The binder, a nanobody, covers a patch of strands and adjoining loops on a bacterial cupin type-1 domain-containing protein. All structures and effects described here come from computation, not from experiment.

Target sequence: MLNVLQGIPYQAEGMGKRKLVDEKHLLVMQIALRAGQAVPQHNANSNVHLLVLSGEVTVTIDNDGHMLKQGDLLAVAFKSAMSIKNIGAQEATFLVIKTPNPCEMQK

Starting binder: QVQLQESGGGLVQPGGSLRLSCAASGSTAGILFLGWYRQPPGKQREWVATIIGKSLLVYADSVKGRFAISRDNAKNTVYLQMNDLKPEDTAVYYCNAYSGGRDSWGQGTQVTVSS

Modelled complex:
């Protein structure tokens, strides 16, 4: 059993991340952002769901904006251009849930 | 690179209004977040309002309902309309743009609200 709210991988510089599940049909990453930190823009390499566990983050999906709070779940389709930033003053952490694992998308 | 220049700060009485402007120049086409922060005297810089992507406007709770952010894409300018100003709004206001994985900041404009 893993409590994802313990040992959250905040970093002094750049985003923190850890891998929680790495299986054929499912990749789960946890991202930790201090104030002002971001996940740089990139194309989603699988079908993604973002689940905010604490704090708030802002997301762009193909230039459409979203503000996510604790408990919000947002779908991001494969190949969409996605960026994520913590523009607030508080730490934020969220899950990046990928179905299937990205390695299966390139086969 | 994005360069940012704020203007419109000044001294105003409580309950008054000001409109801040921020002109953006350089590589502006890739801006994902464009907005305003402020630094009150002796405190850390704090977020105020942001335009996210094409059209999502978001505000800090302390200014929601009193401040309005907008942009003029033809002029590459973002505005902050500040109404019902309070002494707590006294700060240096900074324009911010996030583009290419990098934050750009203006030099700041002073807003002073005094009774």
């Amino acid at each position: 059993m893993l409590n994802v709210l313990q040992g959250i991988p905040y970093q002094a510089e750049g985003m923190g991340k850890r891998k929680l599940v790495d299986e054929k049909h499912l990749l789960v990453m946890q991202i930790a952002l201090r104030a002002g930190q971001a996940v740089p823009q990139h194309n989603a390499n699988s079908n993604v769901h973002l689940l905010v566990l604490s704090g708030e983050v802002t997301v762009t999906i193909d230039n459409d904006g979203h503000m996510l709070k604790q408990g919000d779940l947002l779908a991001v389709a494969f190949k969409s251009a996605m960026s994520i930033k913590n523009i607030g003053a508080q730490e934020a952490t969220f899950l990046v849930i990928k179905t299937p694992n990205p390695c299966e998308m390139q086969k | 690179q994005v360069q940012l220049q704020e203007s419109g700060g000044g001294l105003v009485q409580p309950g008054g209004s000001l409109r801040l402007s921020c002109a953006a120049s350089g590589s502006t086409a890739g801006i994902l977040f464009l907005g305003w922060y402020r630094q009150p005297p002796g405190k850390q810089r704090e977020w105020v309002a942001t335009i996210i992507g094409k059209s999502l406007l978001v505000y800090a709770d302390s200014v929601k309902g009193r401040f309005a952010i907008s942009r003029d894409n033809a002029k590459n300018t973002v505005y902050l309309q500040m109404n019902d100003l309070k002494p707590e709004d006294t700060a240096v206001y900074y324009c911010n743009a996030y583009s290419g994985g990098r934050d750009s900041w203006g030099q700041g404009t002073q807003v002073t609200v005094s009774s």

Residues are numbered sequentially along each chain, with no antibody numbering scheme. Each variant is made from the current lead, the best design so far, and compared with it.

Tryptophan in place of Phe33 on the binder sends predicted binding far below that of the starting design. This CDR1 phenylalanine lies against the target's Thr58, Thr60, Lys85 and Ile87. With tryptophan the binder cannot be placed reliably, perhaps because the larger ring does not fit among them.

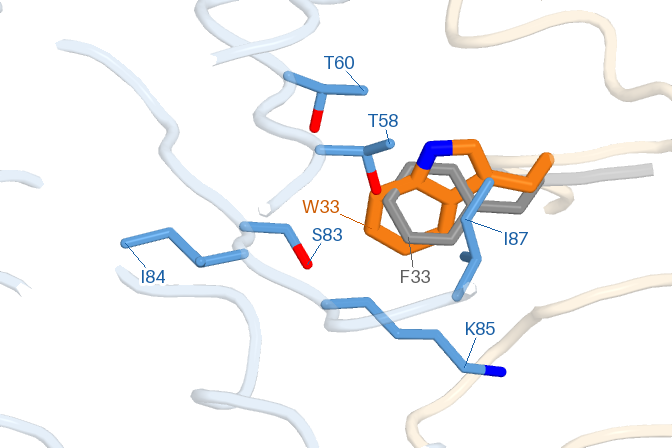
Tryptophan in place of Phe33 near the target's Thr58, Thr60, Lys85 and Ile87, with the old side chain gray, the new one orange and target residues blue. The close-ups each come from a single predicted structure, whose polar contacts are dashed; the discussion ignores those that don't recur across predictions.

The effect of histidine in place of Tyr98, in CDR3, is predicted to be strongly unfavorable. The tyrosine rests on the target's Ala38 and Lys85, while the variant has no dependable binding position. A smaller, more polar ring may suit that surface poorly, but no new contacts are available to confirm this.

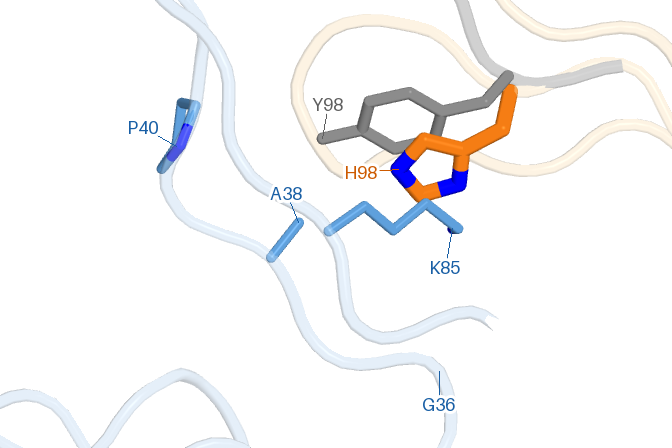
Histidine in place of Tyr98, overlaid on the lead's pose, with the target's Ala38, Pro40 and Lys85.

In predicted binding, the variant with valine in place of Ile52 is greatly improved, and it becomes the current lead. Both side chains touch the target's Thr58 and Gly65 from CDR2, so the contacts do not explain the gain. Valine, one carbon smaller, may simply sit more comfortably against the strands.

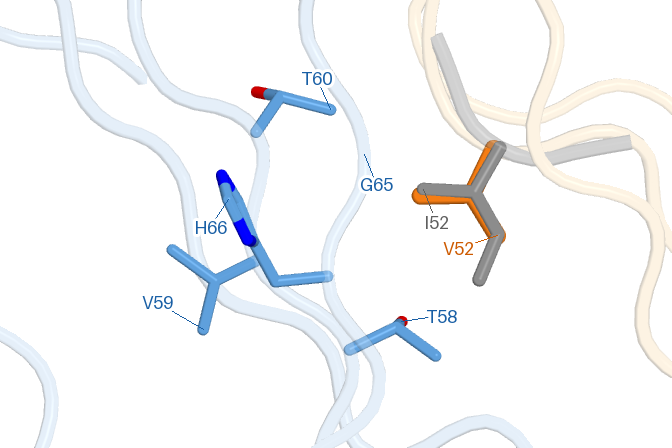
Valine in place of Ile52, with the target's Thr58, Thr60 and Gly65.

With tyrosine in place of Phe33 and serine in place of Tyr98, modelled recognition of the target about equals the current lead's. Tyr33 keeps the target's Thr60 and Lys85, loses Thr58 and hydrogen-bonds to Ser83. Ser98 keeps Lys85 but loses Ala38. Gains and losses may cancel, although the two changes cannot be separated here.

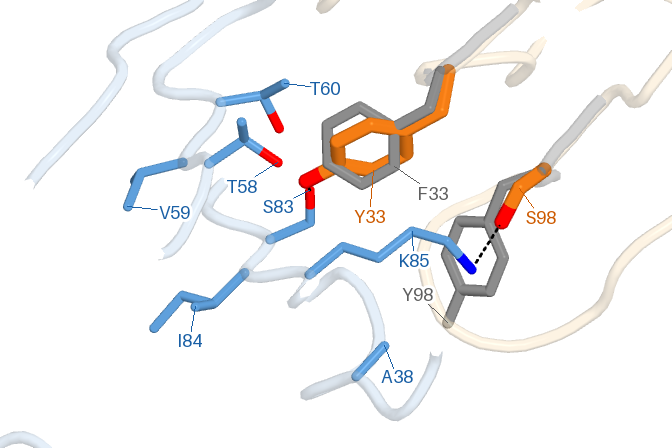
Tyrosine in place of Phe33 and serine in place of Tyr98, with the target's Ala38, Thr60, Ser83 and Lys85.

Alanine in place of Asp103 sharply lowers predicted affinity. The CDR3 aspartate forms a salt bridge with the target's Lys85. Alanine has no charge to offer, and the variant finds no reliable position on the target, which suggests that this ion pair helps anchor the binder.

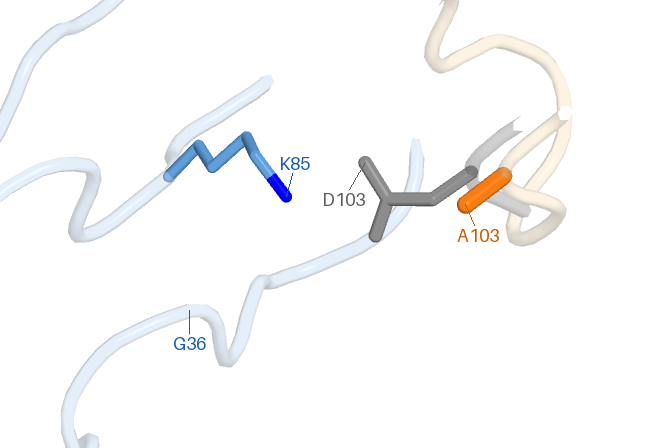
Alanine in place of Asp103, with the target's Gly36 and Lys85.

Isoleucine in place of Phe33 brings predicted binding down. In the current lead the ring spans the target's Thr58, Thr60 and Lys85. Isoleucine keeps Lys85 and reaches Ile87 but leaves both threonines, a trade that appears costly in this version of the binder.

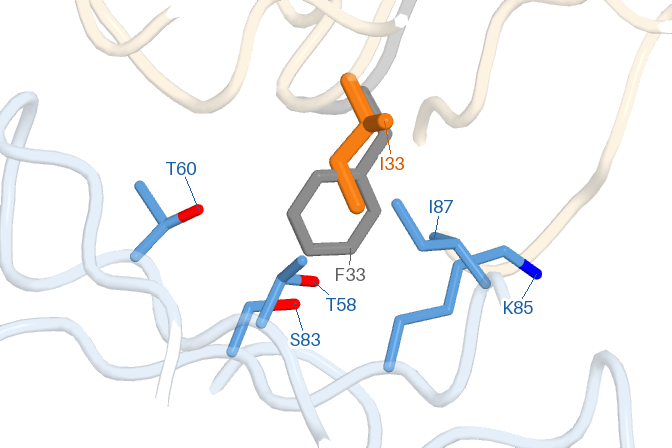
Isoleucine in place of Phe33, with the target's Thr58, Thr60, Lys85 and Ile87.

The computed effect of phenylalanine in place of Leu56, in CDR2, is roughly neutral. Leucine lies along the target's Gly65 and His66, and the ring keeps both while extending to Met67. Either hydrophobic side chain seems to cover this stretch adequately.

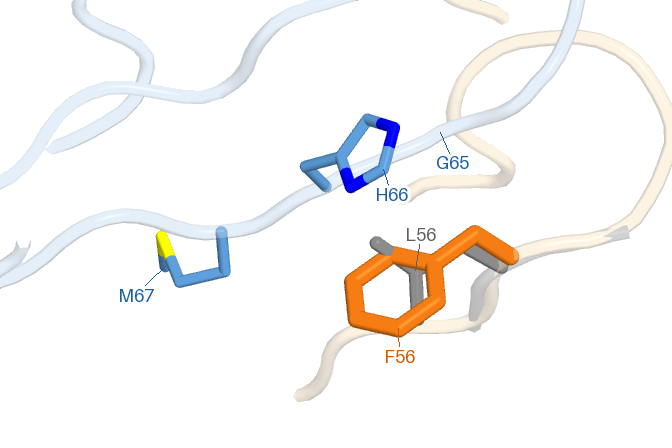
Phenylalanine in place of Leu56, with the target's Gly65, His66 and Met67.

As for binding, the variant with asparagine in place of Leu56 is predicted to be severely impaired. Asparagine still touches the target's Gly65 and hydrogen-bonds to its backbone, but loses His66. Elsewhere, the binder's Tyr37 gains a hydrogen bond to the backbone of target Ile87, while binder residues Leu32 and Tyr98 leave Gln41 and Ala38, respectively. The polar bonds seem a poor exchange for the lost packing.

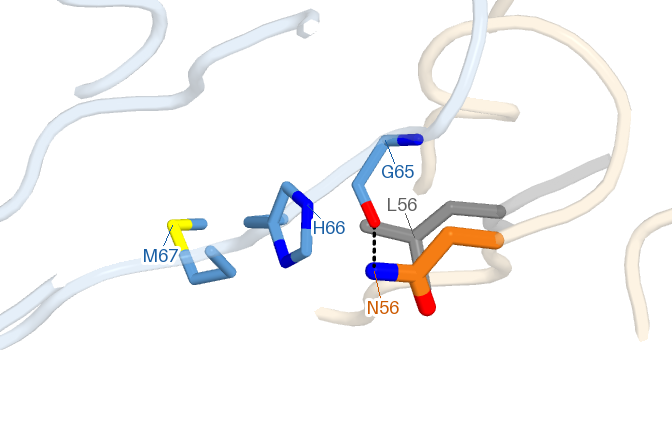
Asparagine in place of Leu56, with the target's Gly65, His66 and Met67.

With phenylalanine in place of Leu56 and serine in place of Gly101, predicted recognition stays level with the current lead's. Phe56 again adds the target's Met67, and CDR3 position 101 has no lasting contact before or after. The binder's Phe33 picks up target Ile87, and its Gly100 forms a backbone-to-backbone hydrogen bond with Gln41, to no evident benefit.

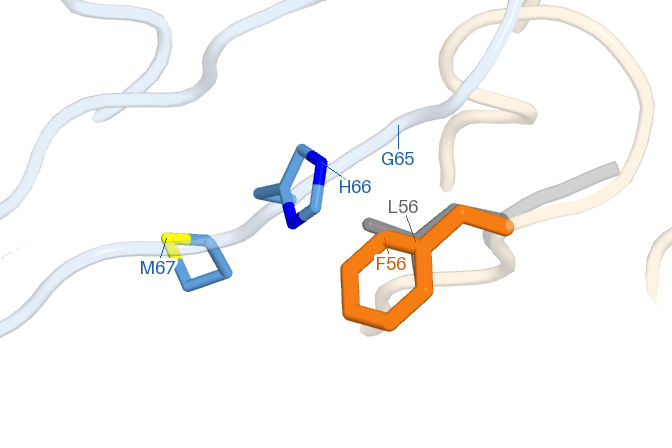
Phenylalanine in place of Leu56, with the target's Gly65, His66 and Met67.

Phenylalanine in place of Thr50 raises predicted affinity, and this variant takes over as the current lead. Both residues meet the target's Ile87 from CDR2, but the ring probably gives that exposed aliphatic side chain better nonpolar cover. The binder's Phe33 also gains target Ser83 and Ile84, and framework Tyr37 hydrogen-bonds to the Ile87 backbone.

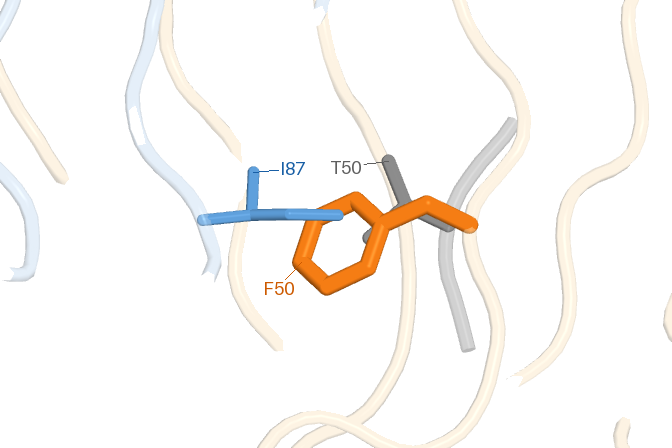
Phenylalanine in place of Thr50, with the target's Ile87.

Tryptophan in place of Tyr98 leaves predicted binding essentially flat. The larger ring keeps the target's Ala38 and Lys85 and adds Ser83, and the binder's Gly100 bonds to the Gln41 backbone. Meanwhile Phe33 gives up target Ser83 and Ile84 for Ile87, so the two rings may be competing for space.

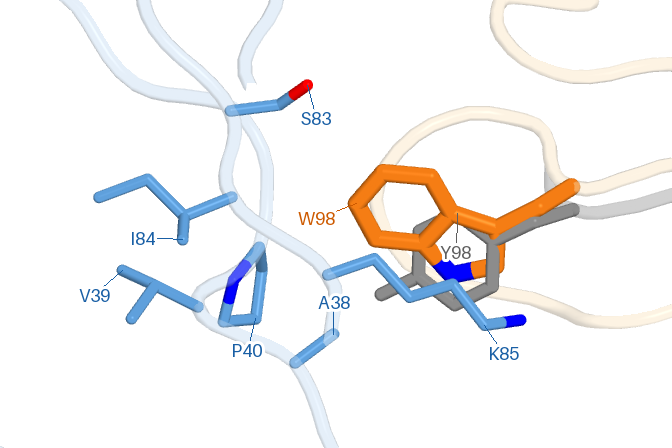
Tryptophan in place of Tyr98, with the target's Ala38, Ser83 and Lys85.

Isoleucine in place of Phe33, now alongside Phe50, has a roughly neutral effect on modelled binding. It touches the target's Lys85 and Ile87 as it did earlier, giving up Thr58, Thr60, Ser83 and Ile84. Since the same change was unfavorable with Thr50, Phe50 seems to make the interface less dependent on position 33.

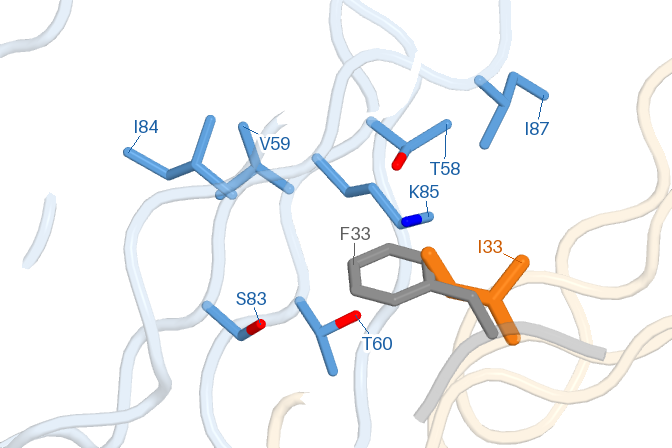
Isoleucine in place of Phe33, with the target's Thr58, Thr60, Lys85 and Ile87.

In predicted binding, the variant with serine in place of Phe33 is about unchanged. Serine keeps none of the ring's contacts with the target's Thr58, Thr60 and Ser83 through Lys85, and makes no lasting ones of its own. In this lead, the ring apparently contributes little overall despite its reach.

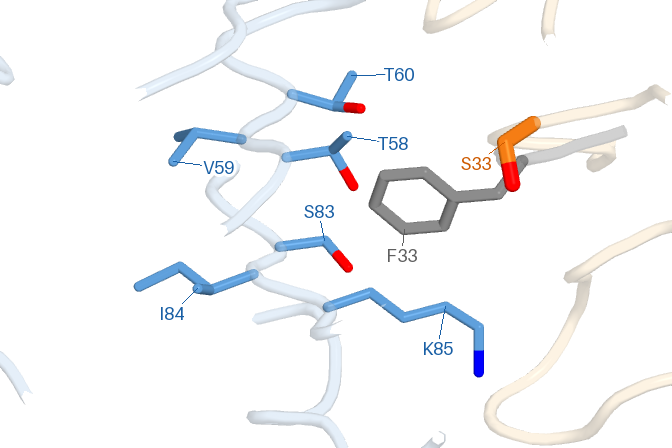
Serine in place of Phe33, with the target's Thr58, Thr60, Ser83 and Lys85.

With valine in place of Thr28 and tryptophan in place of Tyr98, computed recognition roughly matches the current lead's. Neither residue at CDR1 position 28 engages the target steadily. Trp98 adds the target's Pro40 and Ser83 to Ala38 and Lys85, while the binder's Phe33 and Gly100 respond as they did to tryptophan alone.

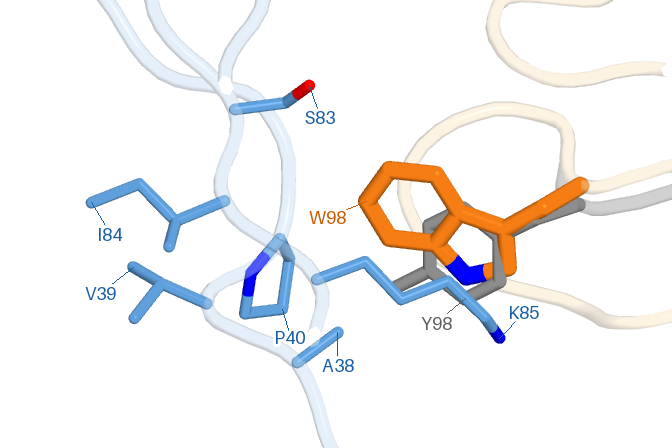
Tryptophan in place of Tyr98, with the target's Ala38, Pro40, Ser83 and Lys85.

Leucine in place of Phe33, together with tryptophan in place of Tyr98, raises predicted affinity, and both changes pass into the current lead. Leu33 retains just the target's Thr58 and Lys85, while Trp98 covers Ala38, Ser83 and Lys85. Tryptophan alone was neutral, so leucine matters in this pairing, possibly by making room for the larger ring. Leucine on its own is untested.

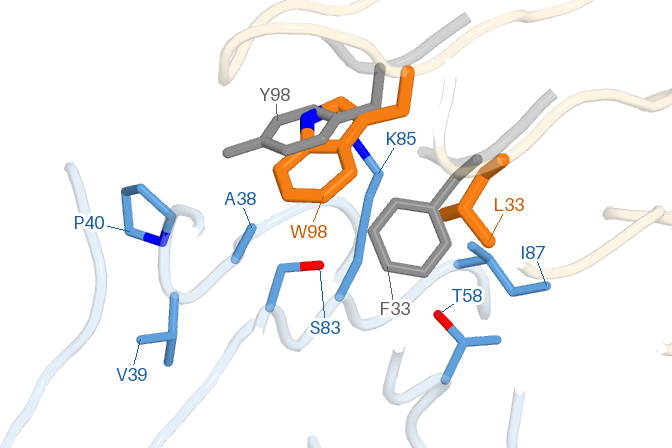
Leucine in place of Phe33 and tryptophan in place of Tyr98, with the target's Ala38, Thr58, Ser83 and Lys85.

Valine in place of Leu32, in CDR1, holds predicted binding about level. Leucine touches the target's Gln41, whereas the shorter valine meets Thr60. One contact apparently stands in for the other, and the current lead keeps its leucine.

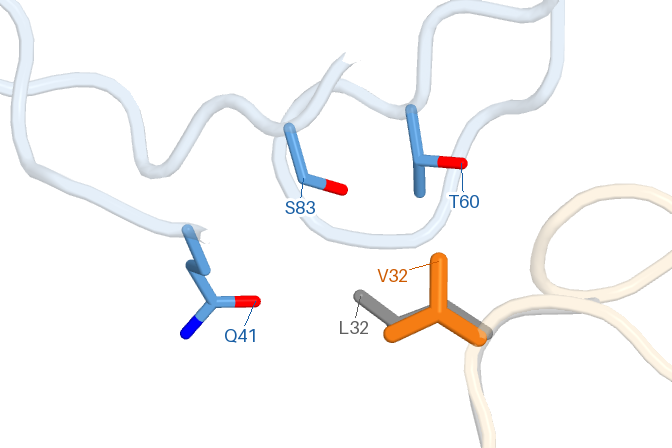
Valine in place of Leu32, with the target's Gln41, Thr60 and Ser83.

The best design overall carries Leu33, Phe50, Val52 and Trp98. It is predicted to bind far better than the starting design, and its interface is modelled with confidence.

Final binder: QVQLQESGGGLVQPGGSLRLSCAASGSTAGILLLGWYRQPPGKQREWVAFIVGKSLLVYADSVKGRFAISRDNAKNTVYLQMNDLKPEDTAVYYCNAWSGGRDSWGQGTQVTVSS

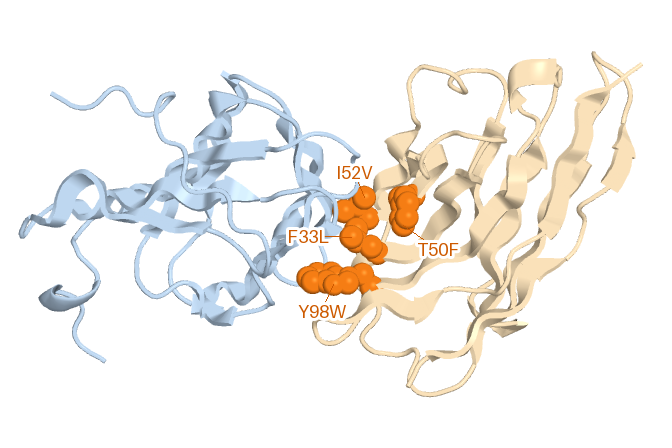
The final complex, with the target pale blue, the binder pale orange and the side chains that differ from the start as orange spheres.

For this target, the predictions favor a binder built around the target's Lys85 and Ile87. Lys85 takes a negative charge from the binder's Asp103, with Leu33 and Trp98 lying against it. Ile87 takes aromatic cover from Phe50 and framework Trp47 and Tyr37, the last also bonding to its backbone. Along the target's Thr58 and Gly65 to Met67, the favored binder residues are hydrophobic: a compact valine at 52, leucine or phenylalanine at 56, and the unchanged Val58.

Binder positions 33 and 98 are best chosen together, with leucine and tryptophan the best pair tried. The predictions argue against tryptophan at 33, histidine at 98, asparagine at 56, removing the charge at 103, and isoleucine at 33 without Phe50. Extra contacts or hydrogen bonds alone are no assurance of better predicted binding.